# Side-chain swaps in a minibinder against a DUF4440 domain-containing protein

Target, a DUF4440 domain-containing protein: MLRFTLITLALVLPTTAWSQEVDAKKLAQTILDQGSAMYDTKNAAAMAATYTDDAKIFWYSKKDSGEVELGTKSGRAEIEGIYRDLFKDPNEKTTSKNSVEYARFIAPDLMIVQGIFQPNVANPGKFPFVQLRIKEGDKWLMKTLQFFVVSQD

Starting minibinder, 65 residues: DLESEMFDILRKFRKEGITKYKEILRRLKEEYGIDADDPEFREFRPEFLFILYLVYGGRYAKFDS

This is the structural model for those sequences.
Amino acid sequence: MLRFTLITLALVLPTTAWSQEVDAKKLAQTILDQGSAMYDTKNAAAMAATYTDDAKIFWYSKKDSGEVELGTKSGRAEIEGIYRDLFKDPNEKTTSKNSVEYARFIAPDLMIVQGIFQPNVANPGKFPFVQLRIKEGDKWLMKTLQFFVVSQD
Amino acid sequence: DLESEMFDILRKFRKEGITKYKEILRRLKEEYGIDADDPEFREFRPEFLFILYLVYGGRYAKFDS
């Protein structure tokens, strides 16, 4: 069991850094559970709608030389195109999963989320990610999504 | 466009059970005329690896050393 290092802080403030992190992590896990359920519907437009209009996807990959390459996609239209290409096989049914490892409010309407996406829980493949969520009305949309393209094993 | 075509090609290879990176590259060259040694492919490589990672569900085809 983890020690509660917040004992020295809990007497001073109604909200603490540890309490805010727990609240953010619970919110993020709820949002991302809804996201993985939506991913399983294979609906590209619905997935794109979870991004801001000006959203960006970044991915990092490593060359054999050790050099890191960066790729990007920008805007909801390009992002929808990725999902449309990815979901072209309507007969492939899979169950995905998001696991939030860390989340924190940077501002009342900004949340950083770190976790792992499994596009198919029957397979060992995983997408480590970091995303920035921004609140637009009552919705938390992805402003940025960063993937880490890692080699097998 | 090349990105959409690459999704289609790699999905086909995945369904055929192709798991080795060198075999993917060999078939891309032999069957589709897409040569990994071309300078234009070098500029496309980040997109190629992204598409490969997406299509293979977070698993790369194994890279032979």

The site had two parts. Binder helix 1 met the target's helical D85, L86 and K88, along with nearby K73, D89 and E92. Binder helix 3 lay across strands bearing the target's W59, E69, F127 and V149. Every structure and outcome described here was computed, and none was measured. Each round altered the incumbent, the best design up to that point, and swaps always name binder residues.

## 1. F7M + F50M

F7M + F50M was predicted to be very harmful. F7 had rested against target D85 and L86, and F50 against target W59 and I82, but the variant could not be placed reliably. Flexible methionines may have filled these surfaces less well than rigid rings, although neither swap could be blamed individually.

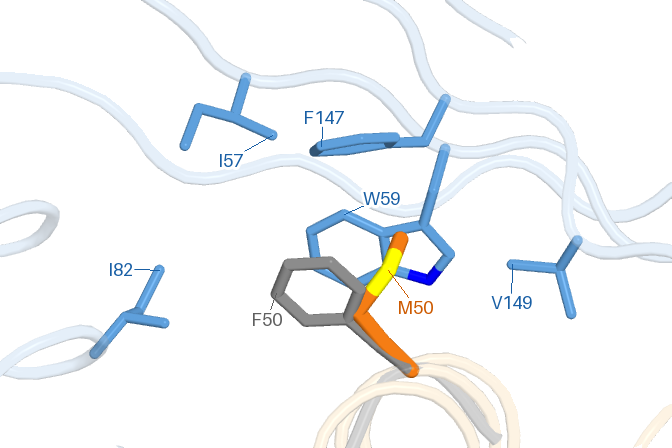
F50M near target W59, I82 and F147, with the variant laid onto the earlier pose (old side chain gray, new orange, target residues blue). In every panel, a dashed line is a polar contact in that particular model; the description keeps to bonds found in a majority of the models.

## 2. L2R + E3Q

The predicted effect of L2R + E3Q was positive, and both swaps entered the incumbent. Position 2 made no lasting target contact before or after. E3 had formed a salt bridge with target K73, whereas Q3 hydrogen-bonded to both K73 and D85 and touched I82. A neutral amide plausibly suited these oppositely charged neighbours, though its contribution was not isolated.

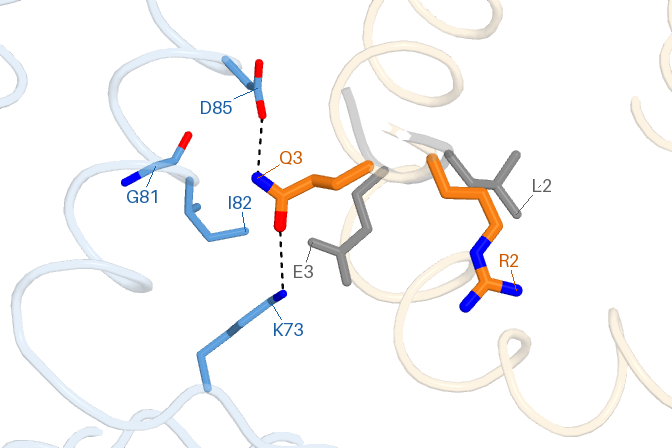
E3Q and L2R, with target K73, G81, I82 and D85.

## 3. S4L

S4L had a strongly negative predicted effect. Serine had hydrogen-bonded to target D85, and with leucine no dependable binding mode emerged. Leucine cannot supply that side-chain bond and was probably too bulky this close to the target helix.

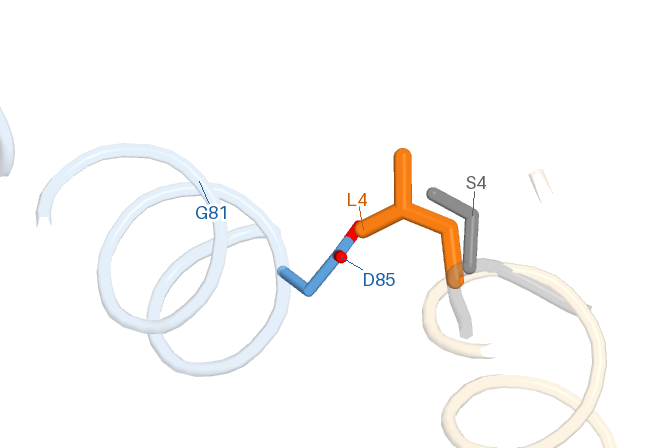
S4L beside target G81 and D85, with the variant laid onto the earlier pose.

## 4. Y53E

Y53E was predicted to do substantial harm. Tyrosine had hydrogen-bonded to the backbone of target K126 and lain against F127 and V149. Glutamate kept the latter contacts but lost the bond. Placing a carboxylate against these nonpolar side chains probably carried a cost in shed water.

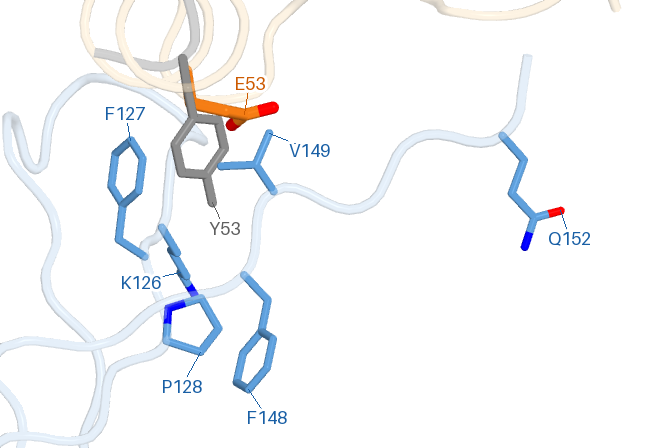
Y53E, with target K126, F127 and V149.

## 5. F50L + D64N

F50L + D64N was predicted to be harmless but brought no gain, so the incumbent stayed. L50 preserved the ring's contacts with target W59 and F147 while giving up I82. N64 grazed target S151, where the aspartate had lacked a stable partner. Position 50 apparently tolerated a nonaromatic hydrophobic residue, at least in this pairing.

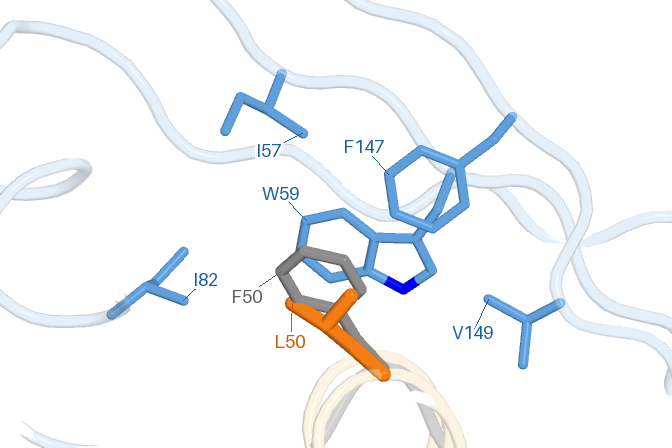
F50L among target W59, I82 and F147.

## 6. L49M + Y53A

L49M + Y53A was predicted to be helpful and became the incumbent. L49 had only brushed target S61 and V149, while M49 settled against S61. A53 lost the backbone bond to target K126 but still touched F127 and V149, and binder L54 shifted from target F127 to F147.

The credit could not be divided between the swaps. Still, the tyrosine's bond was dispensable here, suggesting that glutamate's charge had been the main problem in round 4.

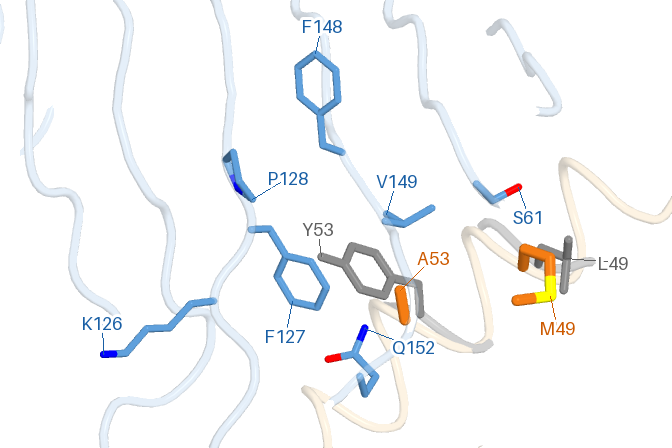
Y53A and L49M, with target S61, F127 and V149.

## 7. R45W + F50R

For R45W + F50R, the predicted effect was negative. W45 spread over target S61, K63 and E69 but gave up arginine's salt bridge to E69. R50 still met target W59 and I82, lost F147, and brought a positive charge near K73. Either the lost bridge or repulsion at a largely nonpolar spot could have been responsible.

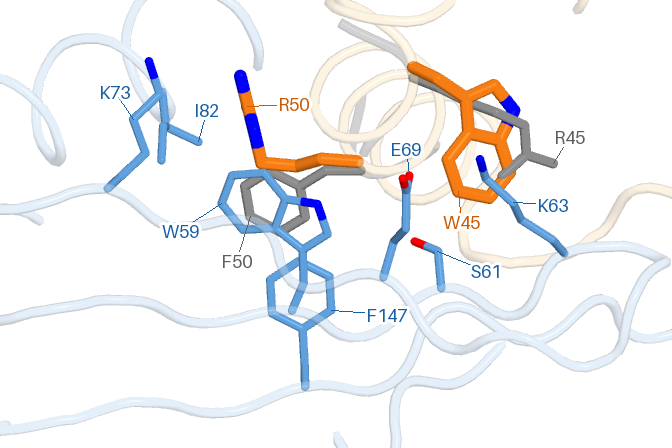
R45W and F50R, with target W59, K63, E69 and K73.

## 8. R45H

R45H on its own was predicted to be helpful and was carried forward. Arginine had leaned on target K63 and paired with E69, whereas histidine both hydrogen-bonded to E69 and rested against it. The compact, mostly neutral ring may have satisfied the carboxylate without holding a positive charge beside the lysine.

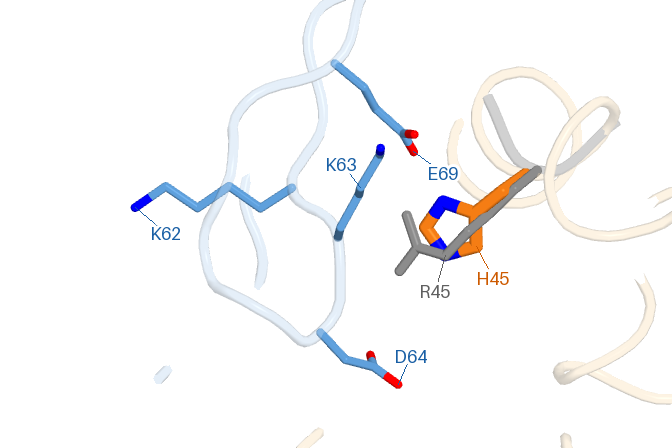
R45H beside target K63 and E69.

## 9. R11Q

The predicted effect of R11Q was negative. Like arginine, glutamine hydrogen-bonded to the backbone of target D85 and L86, so those contacts did not explain the decline. Arginine's charge may have suited the carbonyls near this helix end better. Farther away, binder L54 lost target F147, and binder G57 lost its backbone bond to target G125.

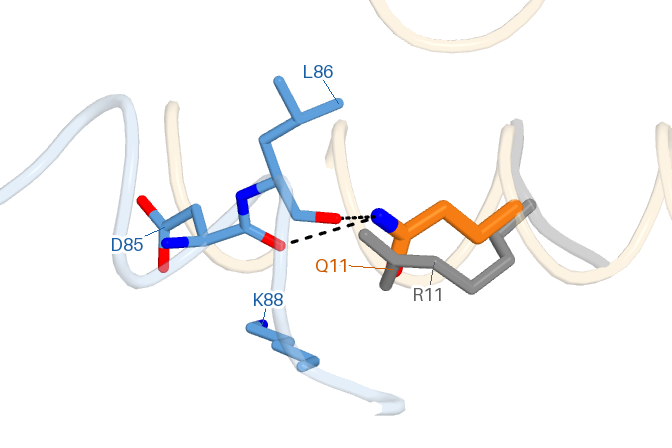
R11Q, with target D85, L86 and K88.

## 10. F7Y + L54I

F7Y + L54I was predicted to be severely harmful. F7 had contacted target D85 and L86, and L54 target F147, but the variant's position on the target was uncertain. An added hydroxyl might have crowded the first spot, or isoleucine's branching might have fitted the second poorly. The pair did not distinguish these possibilities.

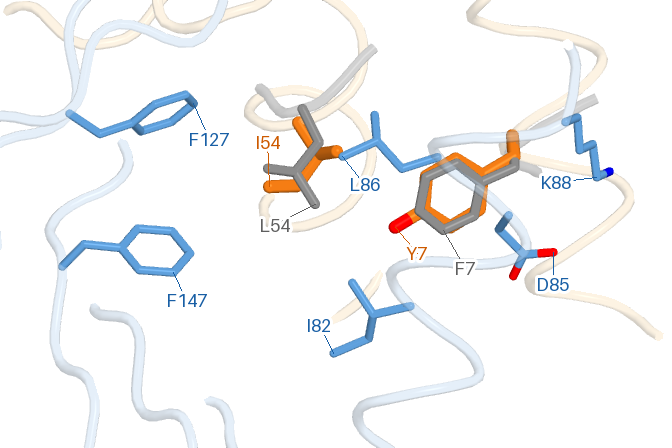
F7Y and L54I, with target D85, L86, F127 and F147.

## 11. D8Q + G57I

D8Q + G57I had a large negative predicted effect. D8 had formed a salt bridge with target K88, and G57 a backbone hydrogen bond with target G125. No trustworthy complex was obtained after the swaps. Removing the charge, or forcing a branched side chain into a glycine loop position, could each have contributed.

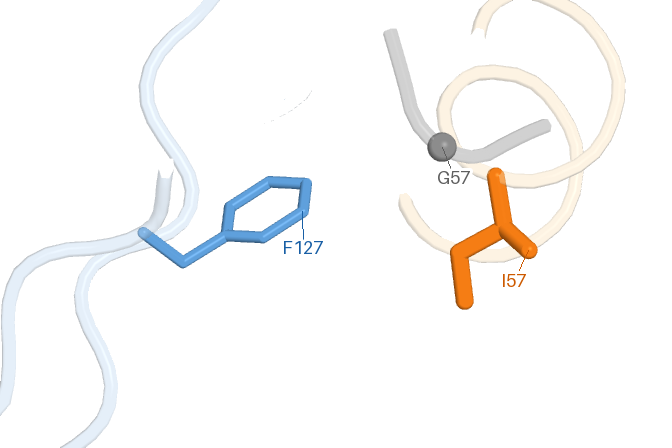
G57I near target F127, with the variant laid onto the earlier pose.

## 12. Q3N

Shortening the amide with Q3N was predicted to be harmful. Glutamine had hydrogen-bonded to target K73 and D85, whereas asparagine only skimmed them. The chemical group was unchanged, so reach probably mattered. New backbone bonds from binder G58 and Y60 to target Q152 did not rescue the variant.

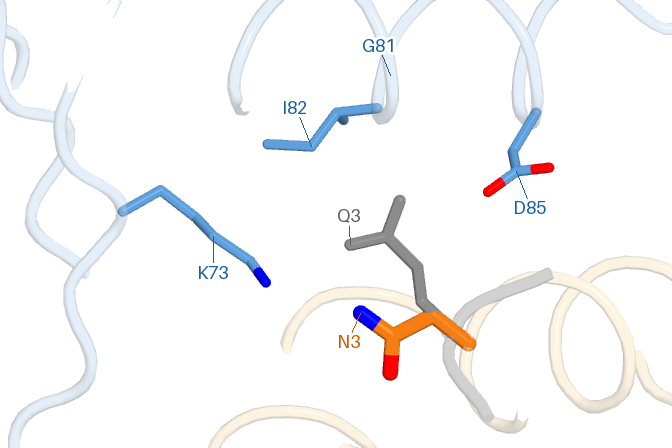
Q3N, with target K73, I82 and D85.

## 13. H45Y + P46N

With H45Y + P46N, the predicted effect was negative. Y45 exchanged histidine's hold on target E69 for a bond to the target's K62 backbone and contact with K63. N46 kept proline's backbone bond to target W59 and added hydrogen bonds to W59 and S61, but lost L70. The new bonds may have been worth less than the fit they replaced, with neither swap tested alone.

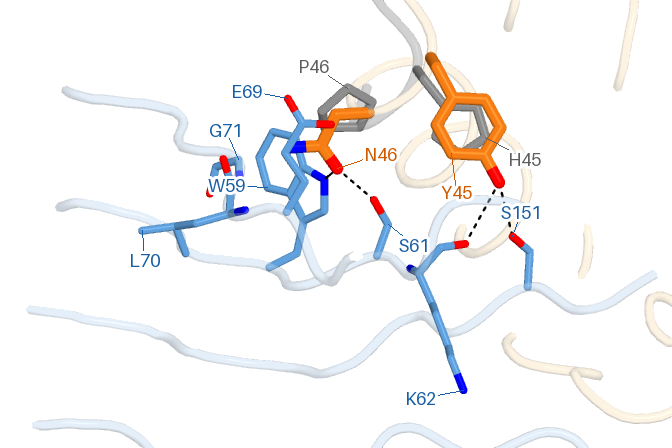
P46N and H45Y, with target W59, S61, K62, E69 and L70.

## 14. S4E

S4E was predicted to be harmful, though less so than S4L had been. Glutamate gained a salt bridge with target K88 but replaced serine's hydrogen bond to D85 with a close approach of like charges. Both substitutions suggested that this position suited a small hydrogen-bond donor.

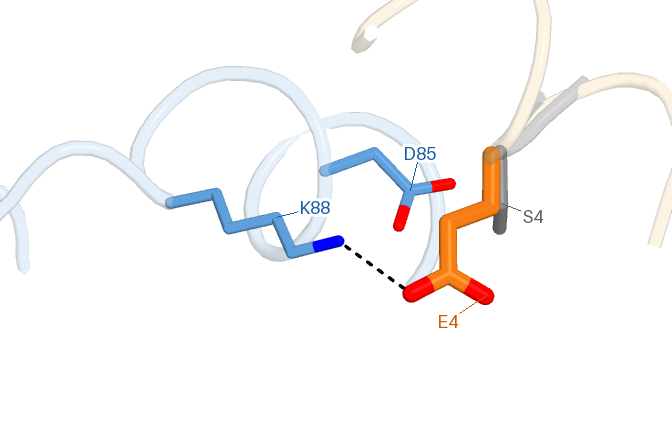
S4E beside target D85 and K88.

## 15. R11N

The predicted effect of R11N was strongly negative. Arginine's bonds to the backbone of target D85 and L86 disappeared, and asparagine found no consistent partner. Since glutamine had kept those bonds and suffered less, length appeared important, with arginine's charge perhaps adding a further benefit.

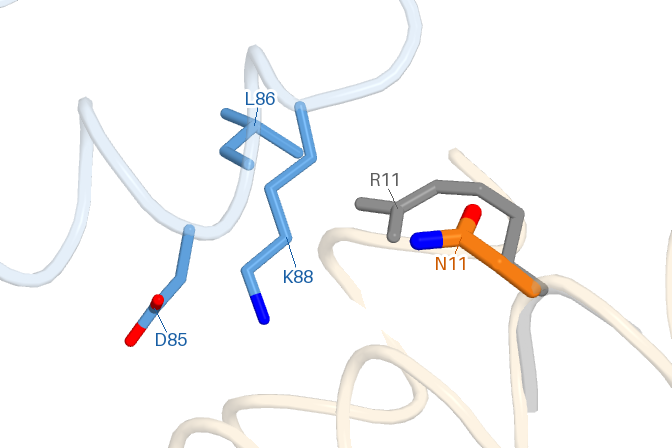
R11N, with target D85, L86 and K88.

## 16. R59P

R59P was predicted to be harmful. Arginine had lain against target N123, whereas proline contacted target K126 and V149. The bond from binder G57 to target G125, the contact of binder L54 with target F147, and the salt bridge from binder K62 to target D64 were lost. Proline may have constrained the loop, although the same losses accompanied the distant swaps at positions 4 and 11 in the preceding two rounds.

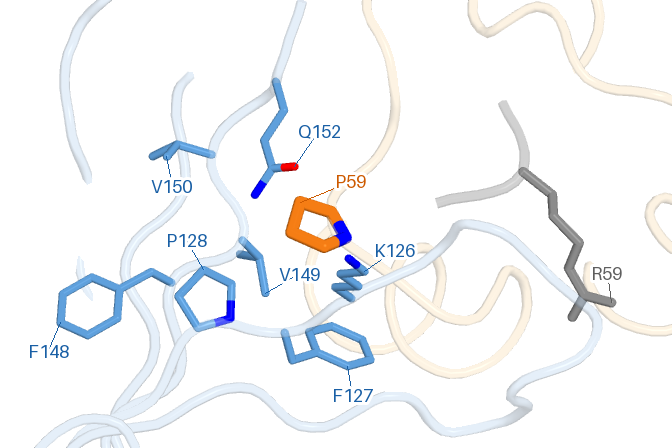
R59P near target K126 and V149, with the old binder laid onto the new pose.

## What the predictions favor

The best design was the round 8 incumbent, carrying L2R + E3Q + R45H + L49M + Y53A. It was predicted to be far better than the start, and its interface was modelled with confidence.

Final sequence: DRQSEMFDILRKFRKEGITKYKEILRRLKEEYGIDADDPEFREFHPEFMFILALVYGGRYAKFDS

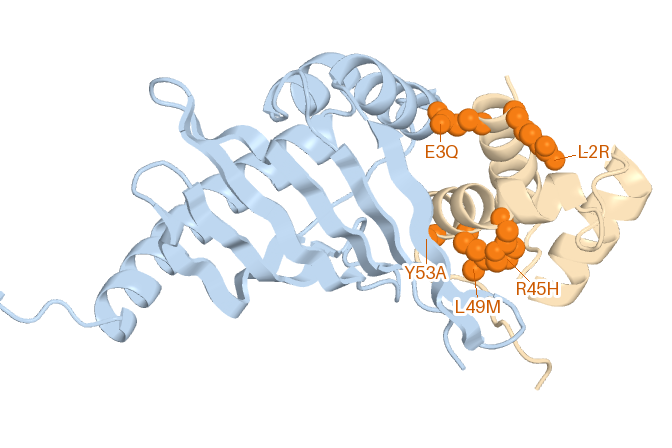
The final complex, with the target pale blue, the binder pale orange and side chains differing from the start as orange spheres.

On binder helix 1, the predictions favored polar residues of the right length: Q3 spanning target K73 and D85, a small S4 bonding to D85, and a long R11 reaching the backbone of D85 and L86. F7 covered the same target pair, while binder D8, R14 and K15 complemented target K88, E92 and D89. F7 and D8 were changed only in paired swaps, and R14 and K15 never, so their individual importance remained uncertain.

On helix 3, the predictions favored histidine at 45 against target E69, followed by a mostly nonpolar face. This comprised P46 and F50 (or possibly leucine) at target W59, M49 at S61, A53 at F127 and V149, and L54 at F147. The best design also kept G57 and R59 in the following loop.

The changes to avoid were bulk or negative charge at binder position 4, shorter side chains at 3 and 11, a carboxylate at 53, proline at 59 and, less certainly, positive charge at 50.